# Substitutions in a minibinder against a cyprinid AIG1-type G domain

The target is an AIG1-type G domain-containing protein from Cyprinidae, and the sequence here may be one domain of it. The binder is a 73-residue miniprotein.

Target sequence: MIIVLLGKSVSENSRVGNFILGRAAFDSEAPPDVVERVGGRLKDRHVIIINSPQLLQTNISDHQITQTVRECVSLSDPGPHVIVLLLEHEQCSTEEQERVEKLLDSFSERLFQHTMVLSTQEPTETNDILQEIIQKCSDRHFSLQRSSSPDDLLRAFEDIVKMNDGRHLDVGHFSRSS

Starting design: QKFSRRELYRLKSKLNLFFYKKYGEYLQPDPGSEKAIEIRFENGQMLFKRKNPERLALVEKTYKEFLKKELAQ

This is the structural model for those sequences.
């Protein structure tokens, strides 16, 4: 199972990636513009994490986005099964919504079918912008709390894989026909 | 050649993919595995460490192959 983690914070992405793998696999001081590929296990399931803590930052150029997307695609070969958007209730803005929509539209029409939202903070108020993004992801949202188990998260990922008949996203290249 | 810290992180990720494509195995399986490898960045170089000499030899050979391909681009 190939999982792409998209976020805006190296420390938060590393914390989530390390929770998934059950070990200190990601360095919270790693350069934010570097996409990392790490293989391991979530429970008894073999997983590969493609970690990109920069793509949801609002201050990166279109050129940087394009280069980082190509790196995610290359490292996720033959294609991801799950895309995780790290978004927080209190910090989700219209700028982040526009970024998410641009990213999901630029890959393929099927990207939303493989995508879920993951939040790490308890909401104090409803965030309408975040709810719109979650709705576009077919209401796929996971709230990662201190009481959360790896089994609950694995179930969320397996549901996405099952809904797509075990298929990864086709993110890439035409074969020799192009 | 000396690589920056950023370059070493990128090389590690690309090596993880290259190794998986070549052998169908993780470069760094779970730490408790007999095939576990430690990766360190020292003096602009990627270094591999483990007690299993056959695994270490495979990883070092594969890294040299990978670097030849990567630097030729």
């Amino acid at each position: 199972m190939i999982i792409v983690l998209l976020g805006k914070s190296v420390s938060e992405n590393s914390r989530v990636g390390n929770f998934i793998l059950g070990r200190a696999a990601f360095d919270s001081e790693a350069p934010p513009d570097v996409v990392e590929r790490v293989g391991g296990r979530l429970k008894d399931r073999h997983v590969i994490i493609i970690n990109s803590p920069q793509l949801l930052q609002t201050n990166i150029s279109d050129h940087q986005i394009t280069q980082t997307v190509r790196e995610c695609v290359s490292l996720s070969d033959p294609g991801p099964h799950v895309i995780v958007l790290l978004l927080e209730h209190e910090q989700c803005s219209t700028e982040e919504q526009e970024r998410v929509e641009k990213l999901l539209d630029s890959f393929s029409e099927r990207l939303f079918q493989h995508t879920m939202v993951l939040s790490t903070q308890e909401p104090t108020e409803t965030n309408d912008i975040l709810q719109e993004i979650i709705q576009k992801c077919s209401d796929r949202h996971f709230s990662l709390q201190r009481s959360s188990s790896p089994d609950d998260l694995l179930r969320a990922f397996e549901d996405i894989v099952k809904m797509n008949d075990g298929r990864h996203l086709d993110v890439g290249h035409f074969s020799r026909s192009s | 050649q000396k690589f920056s810290r950023r370059e070493l992180y990128r090389l590690k990720s690309k090596l993880n993919l290259f190794f998986y494509k070549k052998y169908g195995e993780y470069l760094q399986p779970d730490p408790g595995s007999e095939k576990a490898i430690e990766i360190r960045f020292e003096n602009g170089q990627m270094l591999f460490k483990r007690k299993n000499p056959e695994r270490l030899a495979l990883v070092e050979k594969t890294y040299k192959e990978f670097l030849k391909k990567e630097l030729a681009q």

The binder sits on the target through its first helix and the following loop. Early in the helix, binder R5, R6, Y9 and R10 meet an acidic target loop running from D27 to V35. Further along, binder S13, N16 and L17 gather around R37 on a target strand, with S13 and L17 also reaching L75 on a target helix. Binder Y20 rests on target I48, binder K21 pairs with target D77, and Y26 in the binder's loop lies over target G39 and G40.

All structures and outcomes here are computed, not measured, with effects on binding judged from predicted complexes and the scores of their interfaces.

## Design 1: R6A, L17R, Y26P

In the starting design, binder R6 forms a salt bridge with target D33 and touches V34. Binder L17 lies against target R37 and L75, while binder Y26 covers target G39, G40 and I48 and hydrogen-bonds to the V47 backbone.

The variant ranks far lower, and the prediction cannot place it reliably. An arginine beside target R37 may be repelled, but any of the three substitutions could be responsible.

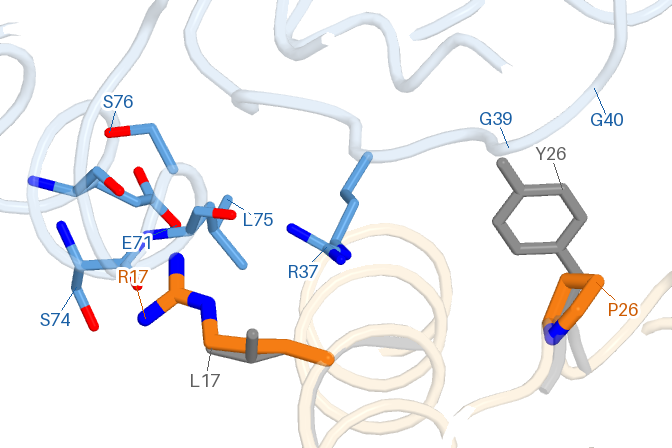
Binder Y26P and L17R, laid onto the earlier pose near target R37, G39, G40 and L75, with old side chains gray, new ones orange and target residues blue. Each close-up shows one of several predicted models, with close polar atoms joined by dashes; the description keeps to bonds found in a majority of the models.

## Design 2: N16D, L17T, Q28N

Binder N16 rests on target R37, and binder L17 on R37 and L75. Q28, in the binder's loop, only grazes target R23 and G39.

Predicted affinity decreases sharply, with no dependable pose. Aspartate could in principle complement target R37, so suspicion falls more on the short, polar threonine replacing leucine, though neither is isolated.

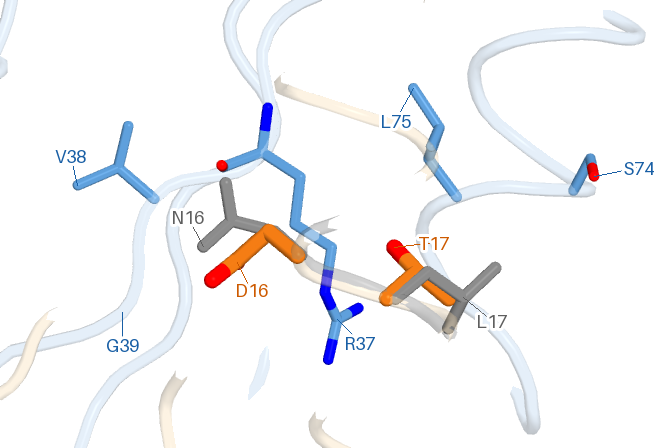
Binder L17T and N16D, laid onto the earlier pose beside target R37, S74 and L75.

## Design 3: R6Y, K12E, L17E

Binder R6 pairs with target D33, binder K12 brushes target E36, and binder L17 contacts target R37 and L75.

This design comes out far behind in the prediction, and its placement is uncertain. The substitutions make the helix more negative opposite an acidic stretch of target and put a charge against target L75. Either effect could contribute.

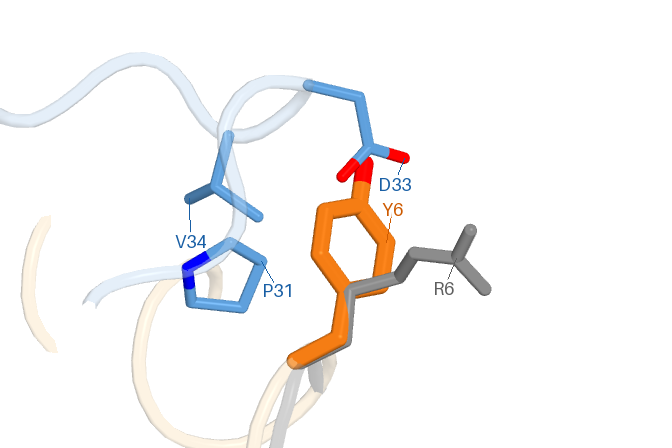
Binder R6Y, laid onto the earlier pose near target P31, D33 and V34.

## Design 4: R6Q, Y9F, Y20L

Binder R6 contacts target D33 and V34. Binder Y9 hydrogen-bonds to target D27 and lies on A30, P31 and V34, and binder Y20 leans on target I48.

The variant is inferior by the score, and the pose shifts. Binder Q6 touches target P31, F9 touches target D27, A30 and P31, and L20 moves to target S74. Binder R10 loses its salt bridge with target E71. A few new contacts form, but they apparently do not make up for the lost polar ones.

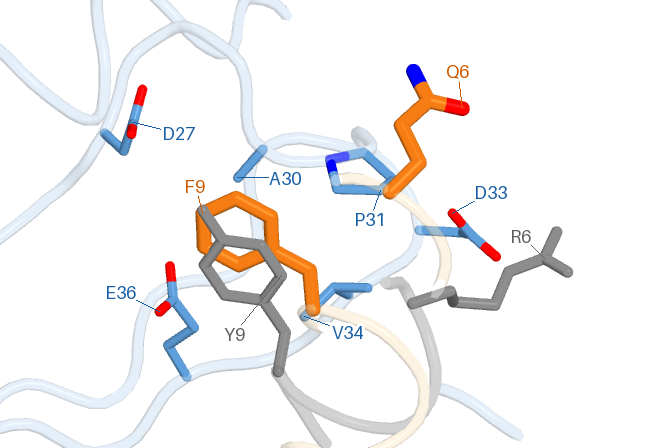
Binder Y9F and R6Q with target D27, A30, P31, D33 and V34.

## Design 5: L17S

This single substitution replaces the binder leucine that lies between target R37 and L75.

The design ranks far lower and has no reliable pose. Leucine probably supplies a nonpolar surface against target L75 and the hydrocarbon part of R37, which serine is too small and polar to provide. That reading also fits the earlier designs with arginine, threonine or glutamate here.

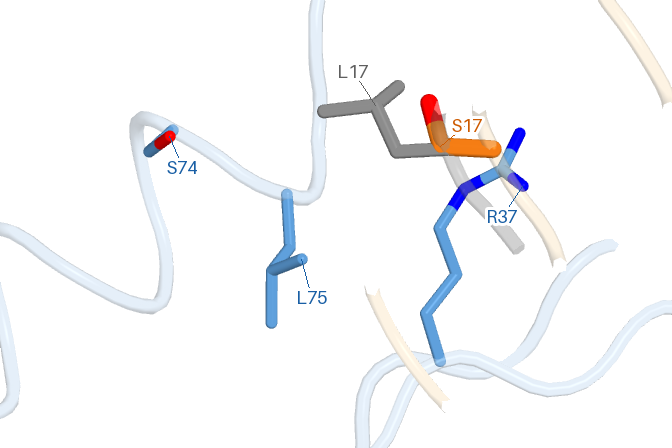
Binder L17S with target R37, S74 and L75.

## Design 6: Y26P

Binder Y26, which covers target G39, G40 and I48 and hydrogen-bonds to the V47 backbone, is the only residue changed.

Predicted affinity decreases greatly, and no convincing complex emerges. Proline removes the aromatic ring and hydroxyl and restricts the backbone, a change the starting sequence seems unable to absorb.

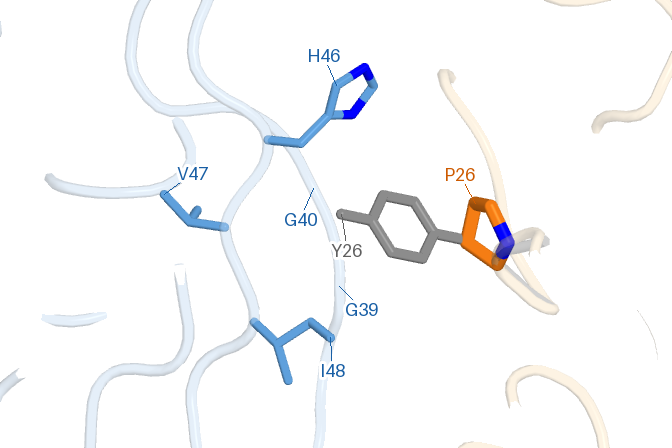
Binder Y26P, laid onto the earlier pose near target G39, G40, V47 and I48.

## Design 7: N16E

Binder N16, on the first helix, rests against target R37.

With glutamate there, predicted affinity increases, and this design becomes the running best. E16 keeps the contact, and binder S13 now also lies against target R37. A negative charge on a longer side chain plausibly complements the arginine, although no salt bridge is seen in this model.

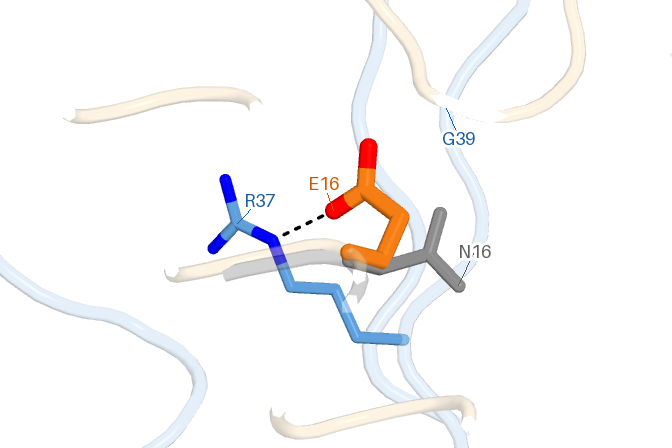
Binder N16E with target R37 and G39.

## Design 8: F19W, Y26P, R55K

Binder F19, on the first helix, and R55, on the second, make no steady contact with the target. In the running best, binder Y26 covers target G39, G40, H46 and I48, with hydrogen bonds to H46 and the V47 backbone.

The combination comes out ahead in the prediction and is carried forward. P26 touches the same four residues without the hydrogen bonds, while W19 and K55 stay off the target. Binder P29 gains a backbone-to-backbone hydrogen bond with target R41, and binder R10 loses its bond to the target D33 backbone.

Y26P alone ranked far lower in design 6, so its effect appears to depend on context. E16, W19 or K55 may help the loop settle, but the contacts do not show which.

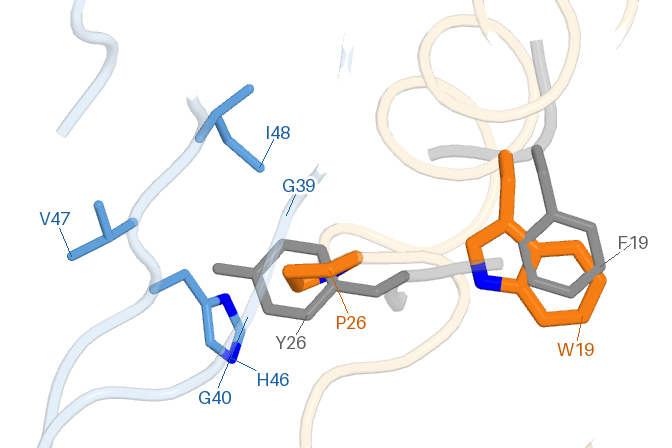
Binder Y26P and F19W, with target G39, G40, H46 and I48.

## Design 9: Y9K, K14G, E16I

Binder Y9 hydrogen-bonds to target D27 and contacts A30, P31 and E36. Binder K14 skims target L75, and binder E16 lies on target R37.

By the score, this variant is far inferior to the running best, and its pose is unresolved. It gives up both an aromatic ring and the charge facing target R37, and glycine may also destabilize the helix.

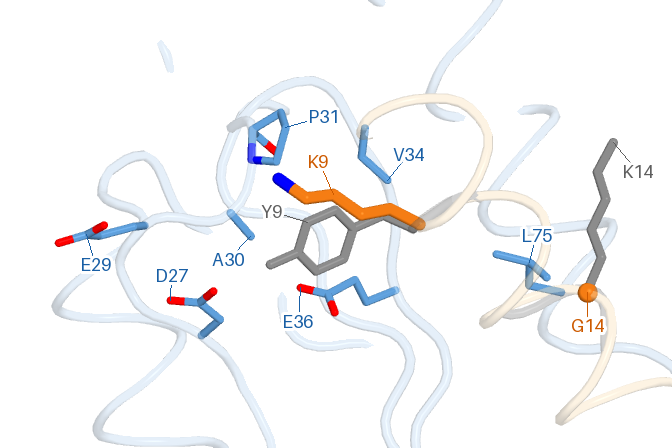
Binder Y9K and K14G, laid onto the earlier pose near target D27, A30, P31, E36 and L75.

## Design 10: Y9V, S13R, D30Q

Binder Y9 lies along the target's acidic loop. Binder S13 tucks against target E36, R37 and L75 and hydrogen-bonds to the backbone of V35 and R37. Binder D30 forms a salt bridge with target R41.

The design ranks much lower, without a trustworthy pose. Arginine is probably too large for the serine's space, though the smaller residue at 9 and the lost charge at 30 may matter too.

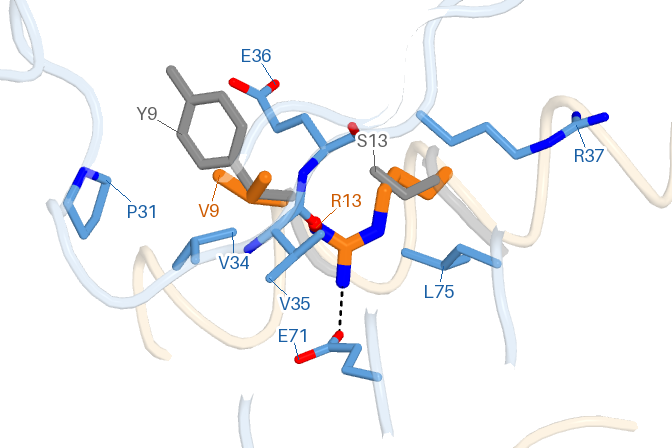
Binder S13R and Y9V with target P31, V35, E36, R37 and L75.

## Design 11: R6A, K21I, P29K

Binder R6 and K21 form salt bridges with target D33 and D77, respectively. Binder P29 contacts target R41 and shares a backbone hydrogen bond with it.

Predicted affinity decreases steeply. A6 touches only target P31, I21 hardly reaches target D77, and K29 brings a positive charge close to target R41. Binder P26 also slips off target G40. Two lost salt bridges and an added repulsion together offer a likely explanation.

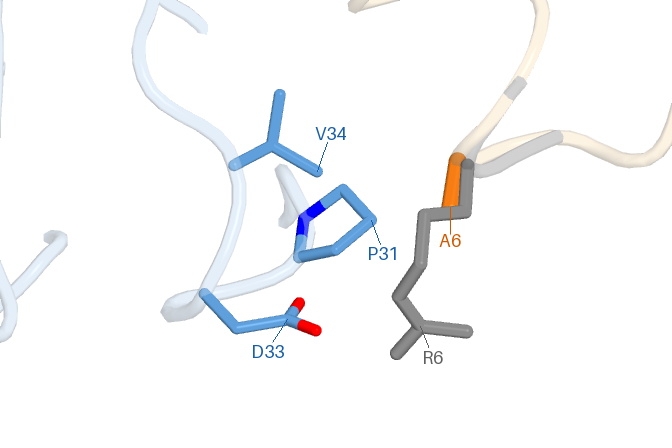
Binder R6A with target P31, D33 and V34.

## Design 12: R6E, E16S, Q28D

Binder R6 pairs with target D33, binder E16 lies on target R37, and binder Q28 lightly touches target R23, G39 and G40.

The variant comes out behind in the prediction despite several new bonds. S16 hydrogen-bonds to the side chain and backbone of target R37, and D28 forms a salt bridge and a backbone hydrogen bond with target R23. E6, however, sits near the like charge of target D33. That repulsion, perhaps with the lost charge at 16, may outweigh the gains.

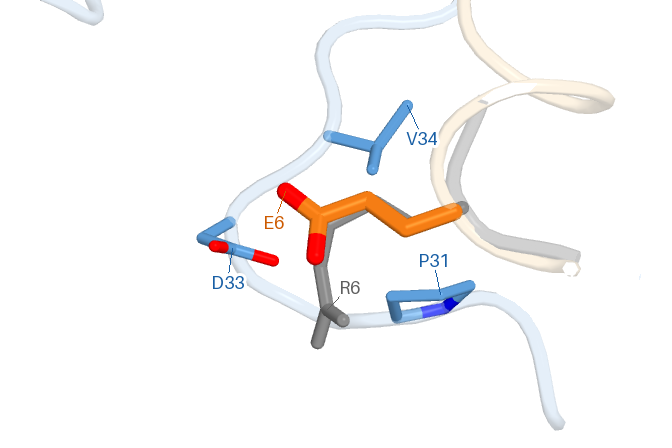
Binder R6E with target P31, D33 and V34.

## Design 13: R6K, S33D, R50S

Binder R6 contacts target D33 and V34, whereas the binder's loop residues S33 and R50 have no steady target partner.

This design is superior by the score and becomes the running best. K6 keeps the salt bridge with target D33 and adds a contact with target P31, and binder Y20 now touches target H46. Binder D33 and S50 remain off the interface. Lysine may fit the target loop better while preserving the charge, but indirect effects of the other two substitutions cannot be excluded.

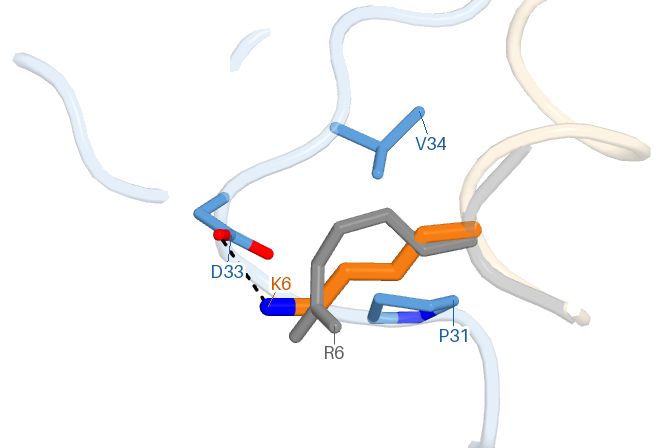
Binder R6K with target P31, D33 and V34.

## Design 14: K6V, P26K, D30S

Binder K6 and D30 form salt bridges with target D33 and R41, respectively. Binder P26 lies on target G39, G40 and H46.

The variant falls far behind in the prediction. V6 touches target P31 and V34, K26 hydrogen-bonds to target H46, and S30 scarcely reaches target R41. Binder R10 takes over the pairing with target D33, but binder P29 loses its backbone bond to target R41 and binder Y20 leaves H46. A looser hold on R41 is one probable cost.

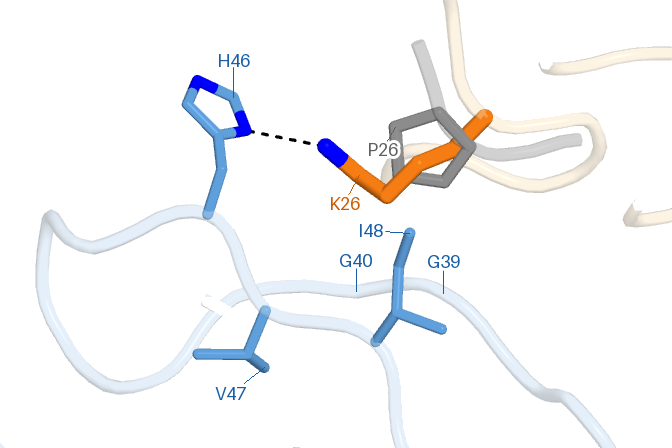
Binder P26K with target G39, G40 and H46.

## Design 15: Y9F, S13L, P31E

Binder Y9 contacts target A30, P31 and E36. Binder S13 sits against target E36, R37 and L75, hydrogen-bonded to the R37 backbone, and the binder's own P31 rests on target R23.

The design ranks far lower, with a shifted pose. F9 touches more of the target loop, but L13 moves to target V34 and V35, and binder E31 only brushes target H46. Binder L17 leaves target R37, and binder R10 trades target E71 for D33. Leucine's bulk at 13 may displace the helix, echoing design 10, though neither design isolates that position.

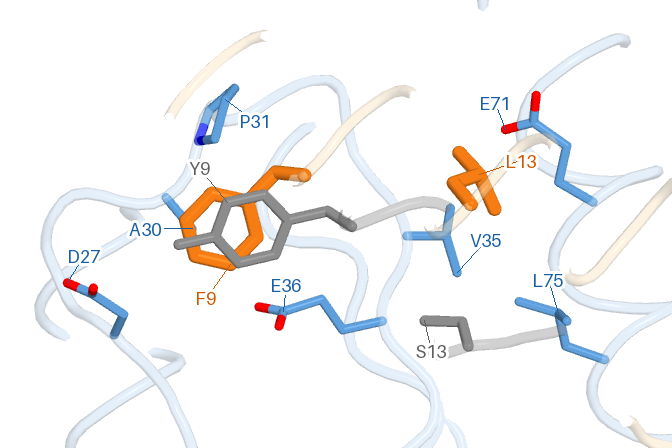
Binder Y9F and S13L with target D27, A30, P31, V35 and E36.

## Design 16: E16W

In the running best, binder E16 lies against target R37 and forms a salt bridge with it.

Predicted affinity decreases substantially. W16 spreads over target R37, V38 and G39, but binder Y20 loses target H46 and I48, and binder P26 loses target G39. The large ring seems to crowd out its neighbours while also giving up the charge pair.

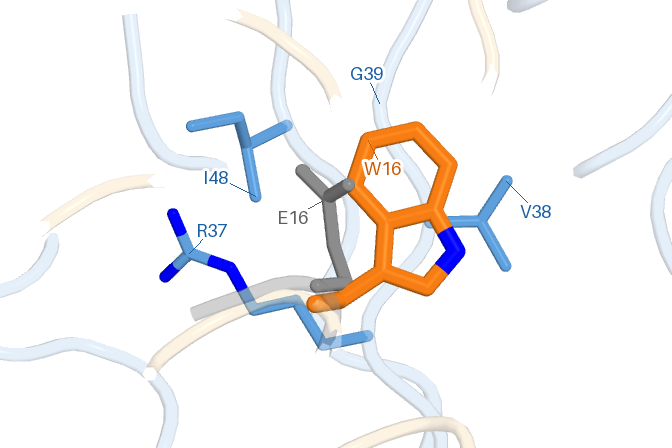
Binder E16W with target R37, V38, G39 and I48.

## The final design

Design 13 is the best overall, ranking far above the start with a confidently predicted interface. It carries R6K, N16E, F19W, Y26P, S33D, R50S and R55K.

Final sequence: QKFSRKELYRLKSKLELFWYKKYGEPLQPDPGDEKAIEIRFENGQMLFKSKNPEKLALVEKTYKEFLKKELAQ

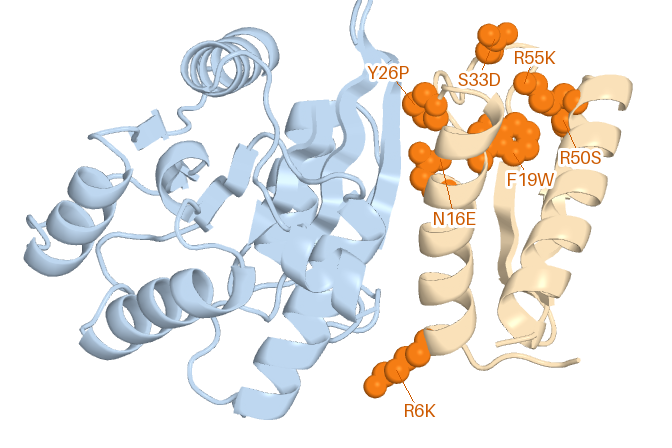
The whole final complex, with the target pale blue, the binder pale orange and the side chains that differ from the start as orange spheres.

## What the predictions favor against this target

The clearest evidence, from single substitutions, centres on target R37 and L75. The predictions favor leucine at binder position 17 over serine, and glutamate at 16 over asparagine or tryptophan. Combined substitutions suggest keeping a small serine at 13, where it can hydrogen-bond to the target backbone.

Around this centre, the favored design matches charges. Binder K6, R10 and K21 face target D33, E71 and D77, while binder E25 and D30 face target R41. Binder Y9 covers target A30, P31 and E36, and binder Y20 covers target H46 and I48. In the binder's loop, P29 bonds to the target R41 backbone and P31 rests on target R23. Binder P26 suits target G39 and G40, but only in the later sequence context.

The predictions disfavor polar residues at binder position 17 and bulk at 16. Less certainly, they disfavor bulk at 13, a negative or neutral residue at 6, and a positive charge beside target R41. Extra contacts at one position are a poor guide when they cost the neighbouring residues theirs.